A binder at this site on DNA polymerase III subunit beta, from Eubacteriales, faced two kinds of chemistry side by side: hydrophobic side chains spread over strand, helix and loop, and polar groups, many of them acidic, that need new partners when water is displaced. Every structure and binding outcome here came from computation rather than measurement.

The target sequence was: MSINKLLLTPNEQIALKEAKKLLKSKFPVQELMVFGSVARGKATEESDLDLLVITRRPVSHVEKHAMSDLVFEINLSNGTNISILVVDRDTWKTGLWSVLPLYQEVVRDGISL

The starting design, a 63-residue minibinder, was: MSEEDREILYIYYKFMKKYMNAGDMKRLDEYFKSFEKFVDPDNPEMKEAKEIMKKEYEEAKKR

A model of the two together, with the target as the first chain:
Amino acid sequence: MSINKLLLTPNEQIALKEAKKLLKSKFPVQELMVFGSVARGKATEESDLDLLVITRRPVSHVEKHAMSDLVFEINLSNGTNISILVVDRDTWKTGLWSVLPLYQEVVRDGISL
Amino acid sequence: MSEEDREILYIYYKFMKKYMNAGDMKRLDEYFKSFEKFVDPDNPEMKEAKEIMKKEYEEAKKR
């Protein structure tokens, strides 16, 4: 399974490629996964492009703000609406996040970038 | 309430609102049921959050 199976606009493809590159270069990113309506092939024009960012270690609030700012700039440059959620791998797999329906959504529908 | 708990409540709120707006009642129901189990009834802040979300959930179901 690859990003090729997502129904993305050209601008979304550019934005995701840029986000992957910059987030991995500047932050301790282990994995990026698209989920939500885009991953299910049910997105509308108003849908966010939901991106889960799994990090190798917990990141600070300052780091989370910096990641959000970077994605905001990518969105402005490309006319996209990427929405990120950031979580470290331990919290994602074994912490309180694992009880959220979000966890099941990502397991069922998530597409790794 | 811990910072982790606040973050989890934010996630519930974010996705419940998302699914309300999208008209996805199946996922909205999944999130609300999970949210109800998460709320500590002895924590006043969580109890207030539940009352707010329950009201919005009930209004969404009328559609």
């Amino acid at each position: 399974m690859s990003i090729n199976k997502l129904l993305l606009t050209p601008n979304e493809q550019i934005a995701l490629k840029e986000a992957k590159k910059l987030l991995k270069s500047k932050f301790p990113v282990q994995e990026l996964m698209v989920f939500g309506s885009v991953a299910r092939g049910k997105a509308t024009e108003e849908s966010d492009l939901d991106l889960l960012v799994i990090t190798r270690r917990p990141v600070s609030h300052v780091e989370k703000h910096a990641m959000s700012d970077l994605v905001f700039e990518i969105n402005l440059s490309n006319g996209t609406n990427i929405s990120i959620l950031v979580v470290d791998r331990d919290t994602w797999k074994t912490g309180l996040w694992s009880v959220l329906p979000l966890y099941q959504e990502v397991v069922r529908d998530g597409i790794s970038l | 309430m811990s910072e982790e708990d606040r973050e989890i409540l934010y996630i519930y709120y974010k996705f419940m609102k998302k699914y309300m707006n999208a008209g996805d009642m199946k996922r909205l129901d999944e999130y609300f049921k999970s949210f109800e189990k998460f709320v500590d009834p002895d924590n006043p802040e969580m109890k207030e959050a539940k009352e707010i979300m329950k009201k919005e959930y009930e209004e969404a179901k009328k559609r």

Its first helix ran from target L96 and W97 toward D50, while its second lay against the region around target P101. Each mutant was compared with the parent, meaning the best design up to that point.

Y31F removed the hydroxyl from a binder tyrosine in the second helix that touched target P101, L102 and E105, hydrogen bonding to E105 and the L102 backbone. The mutant was predicted to bind far worse. It could not be placed reliably on the target, which suggested that the hydroxyl helped to fix this helix in position.

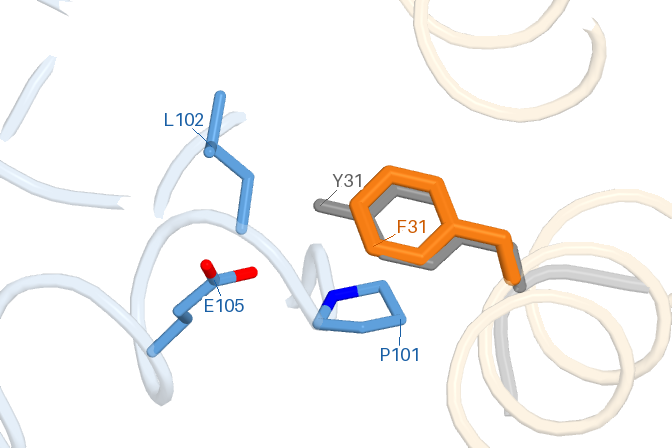
Y31F beside target P101, L102 and E105, with the old side chain gray, the new one orange and target residues blue. Dashes in these pictures mark polar contacts in a single prediction; a bond that most other predictions lack is treated as absent in the text.

K14R replaced a lysine in the binder's first helix that hydrogen bonded to target S83. This mutant was superior by the score and became the parent. Arginine kept that bond and also reached the target I84 backbone, probably because its guanidinium spreads donors more widely than an amine. Elsewhere, binder E30 met target P101 and binder S34 bonded to the target V99 backbone, while binder Y19 stopped resting against target E105.

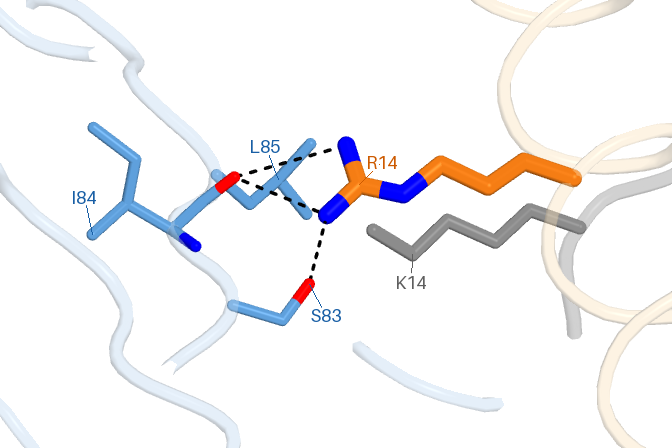
K14R with target S83, I84 and L85.

I11A shortened a first-helix isoleucine nestled among target L85, W97 and L100. The edit was expected to hurt badly. Alanine still touched W97 and L100 but fell short of L85, and the salt bridge from binder E7 to target K64 disappeared. A methyl group probably left this hydrophobic patch underfilled.

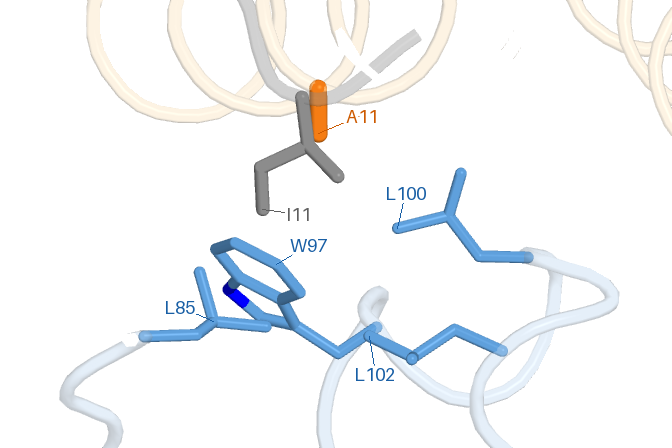
I11A among target L85, W97, L100 and L102.

One turn along, F15L exchanged a binder ring that lay against target F35, L85 and L102. Predicted binding was much worse, and no dependable arrangement of the complex emerged. Leucine is hydrophobic too, so the reach and flat face of phenylalanine were presumably what mattered.

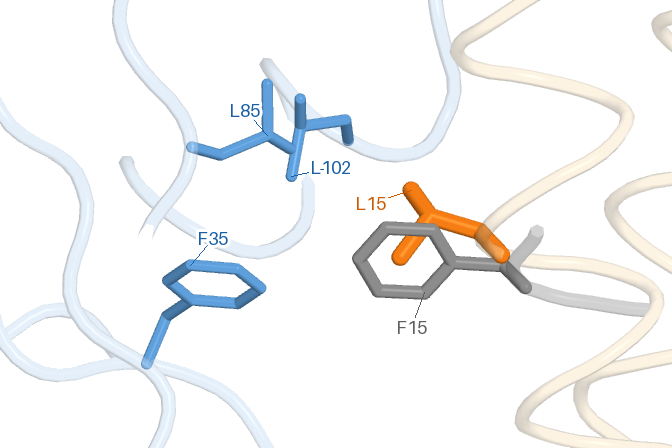
F15L near target F35, L85 and L102.

Y31W enlarged the binder tyrosine, which in this parent contacted target P101 and L102 and bonded to the L102 backbone. The mutant was inferior by the score. Tryptophan stayed against both residues but hydrogen bonded to target E105 instead, and binder S34 lost its bond to target V99. The indole seemed to preserve the packing while presenting its donor in a less useful place.

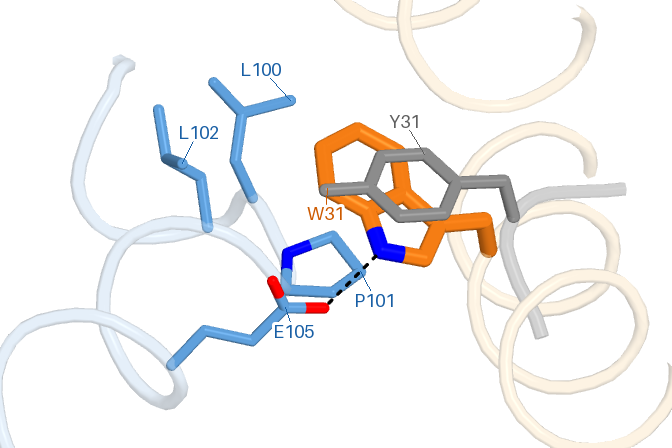
Y31W with target L100, P101, L102 and E105.

Y12W altered a first-helix tyrosine that leaned on target L100 and hydrogen bonded to the V99 backbone. It was expected to hurt considerably. Tryptophan retained only the L100 contact, and the bond from binder S34 to V99 went as well. The larger ring may have fitted awkwardly against this target loop.

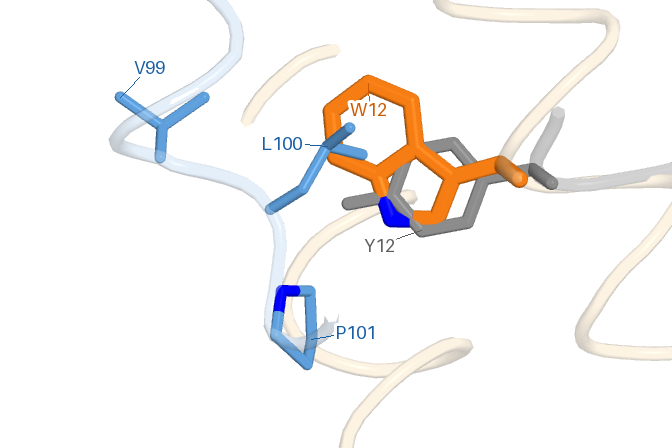
Y12W beside target V99, L100 and P101.

F38Y added a hydroxyl to a second-helix ring resting on target V99. By the score the mutant was essentially unchanged, so the parent was kept. Tyrosine made the same contact, and its hydroxyl apparently found nothing useful to do.

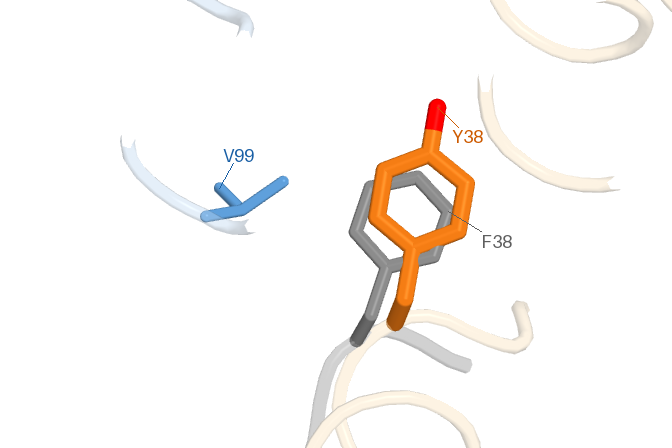
F38Y next to target V99.

Y31R put a flexible cation in place of the binder ring that covered target P101 and L102 and bonded to the latter's backbone. The mutant was far inferior by the score, and its position on the target was uncertain. Arginine has donors to spare, so hydrogen-bonding capacity without an aromatic ring appeared insufficient.

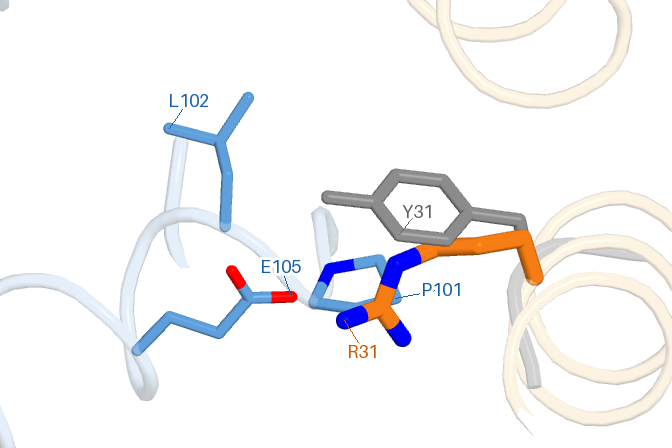
Y31R laid onto the parent's pose, with target P101, L102 and E105.

K18N changed the first-helix lysine that formed a salt bridge with target D50. This mutant was predicted to bind far worse, and it yielded no trustworthy complex. Short, neutral asparagine probably supplied neither the reach nor the charge to pair with the aspartate.

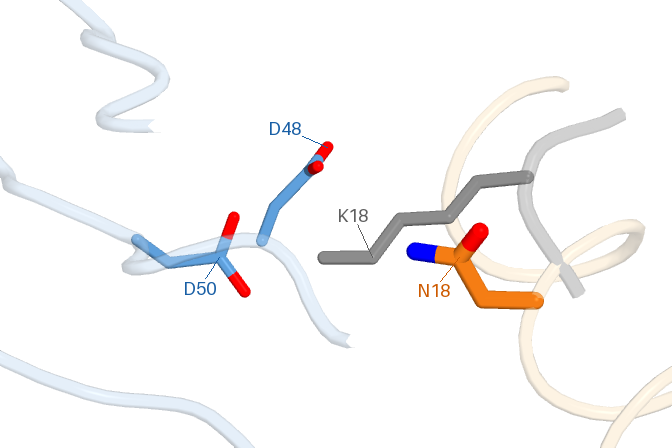
K18N near target D48 and D50.

S34E replaced a second-helix serine that sat against target P101 and bonded to the V99 backbone. The edit was expected to hurt. Glutamate kept the proline contact but lost the bond, and binder E30 came away from P101. A carboxylate cannot donate a hydrogen bond as serine can, and its bulk or charge may also have been unwelcome.

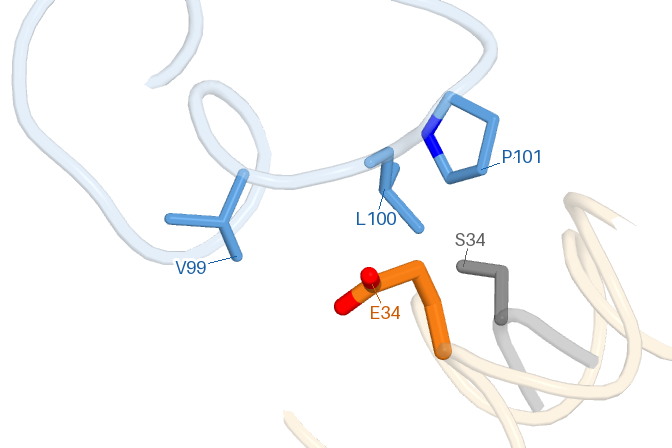
S34E alongside target V99, L100 and P101.

R14Q substituted a neutral amide for the binder arginine bonded to target S83 and the I84 backbone. The mutant was inferior by the score. Glutamine made no lasting contact with the target; since lysine and arginine both reached S83, it was probably too short, though the lost charge could also have contributed.

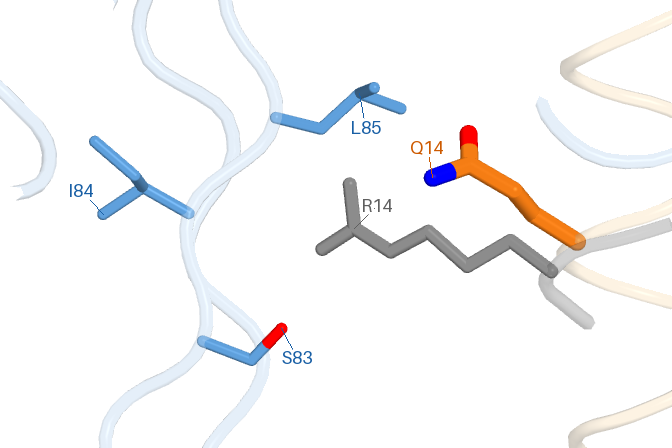
R14Q with target S83, I84 and L85.

Y12R introduced a charge where the binder tyrosine touched target L100 and bonded to the V99 backbone. Predicted binding was far worse, with no clearly defined placement on the target. Guanidinium was likely a poor substitute for a ring beside these aliphatic side chains.

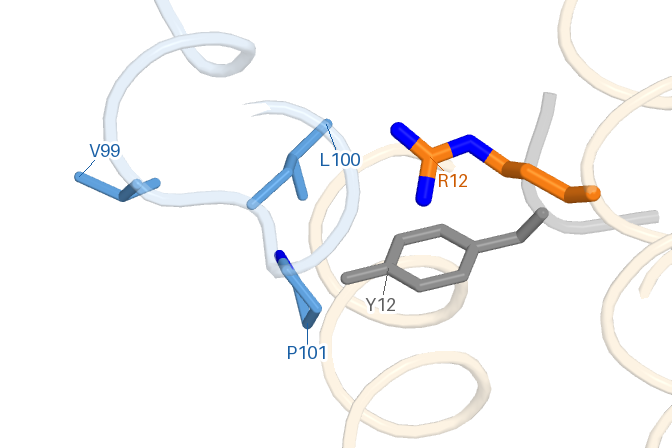
Y12R near target V99, L100 and P101.

Y31T swapped the binder tyrosine, lying on target P101 and L102 and bonded to the L102 backbone, for a small alcohol. It was expected to hurt severely. Threonine only grazed P101, and binder E30 lost that contact, although binder K18 gained a salt bridge to target D48. A hydroxyl held so near the helix presumably could not span the gap.

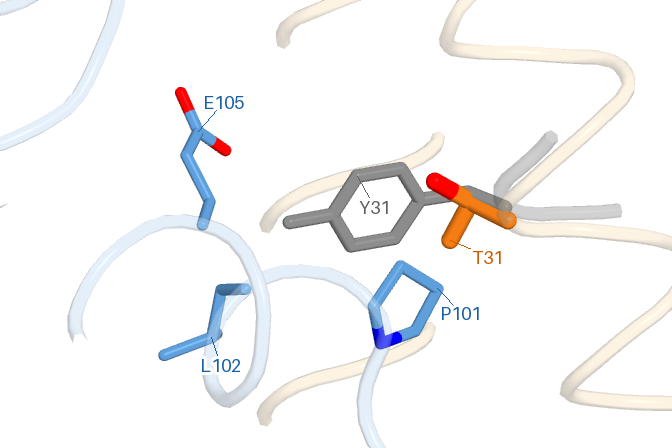
Y31T beside target P101, L102 and E105.

A22K lengthened a first-helix alanine that had no persistent contact with the target. The mutant was predicted to bind better and became the parent, carrying K14R with it. Lysine hydrogen bonded to the target E46 backbone, and binder R27 gained a salt bridge to target E105. The long side chain probably extended the interface to an acidic loop that suited its charge, although it formed no salt bridge there itself.

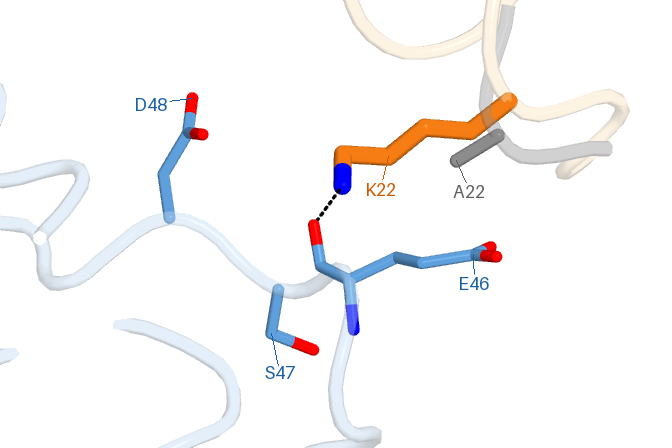
A22K with target E46, S47 and D48.

Y31F was then made in this parent, where the binder tyrosine touched target P101 and bonded to the L102 backbone. The mutant was far inferior by the score and, as before, lacked a reliable bound position. Because this parent had no bond from Y31 to target E105, the result pointed to the backbone bond as the hydroxyl's likely contribution.

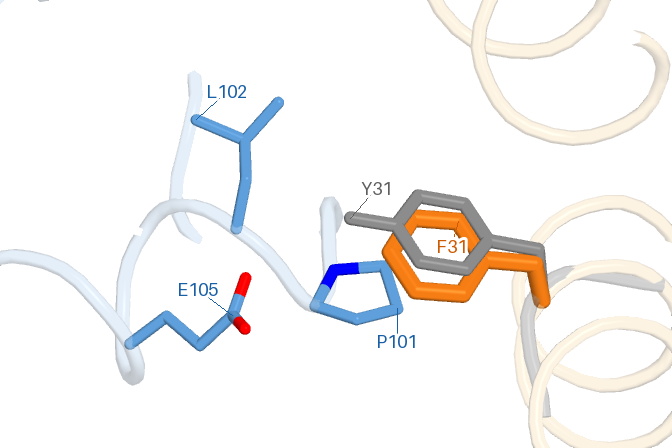
Y31F laid onto the parent's pose, with target P101, L102 and E105.

Y12F removed the hydroxyl from the binder tyrosine that contacted target L100 and bonded to the V99 backbone. The edit was expected to help and was kept. Phenylalanine lay against both V99 and L100, while the V99 backbone lost its bonds to binder positions 12 and 34. Taken with tryptophan and arginine, this suggested that the snug fit of a six-membered ring mattered more here than hydrogen bonding.

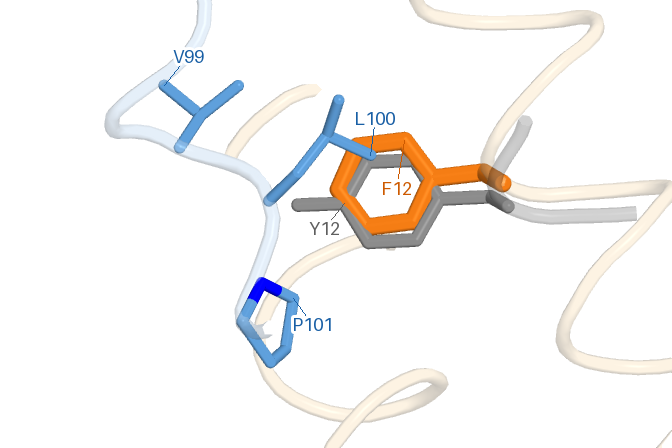
Y12F beside target V99, L100 and P101.

The best design overall combined Y12F, K14R and A22K. It was predicted to bind far better than the start, with a confidently modelled interface.

Its sequence was: MSEEDREILYIFYRFMKKYMNKGDMKRLDEYFKSFEKFVDPDNPEMKEAKEIMKKEYEEAKKR

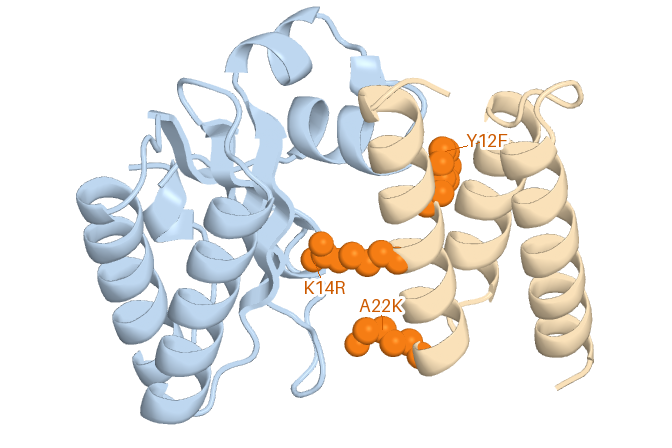
The whole final complex, with the target pale blue, the binder pale orange and the side chains from Y12F, K14R and A22K as orange spheres.

For this target, the predictions favored a closely fitted hydrophobic center on the binder's first helix: isoleucine at 11 against target L85, W97 and L100, phenylalanine at 12 against V99 and L100, and phenylalanine at 15 against F35 and L102. Alongside it they favored long, basic binder side chains, with R14 reaching target S83 and the I84 backbone, K18 pairing with target D50, and K22 reaching the target E46 backbone. On the second helix they preferred tyrosine at 31, its ring on target P101 and its hydroxyl apparently holding the L102 backbone, and a small serine over glutamate at 34, while 38 accepted either phenylalanine or tyrosine. They argued against shrinking binder positions 11 or 15, putting a larger ring or a positive charge at 12, using shorter neutral amides at 14 or 18, and giving up either the ring or the hydroxyl at 31.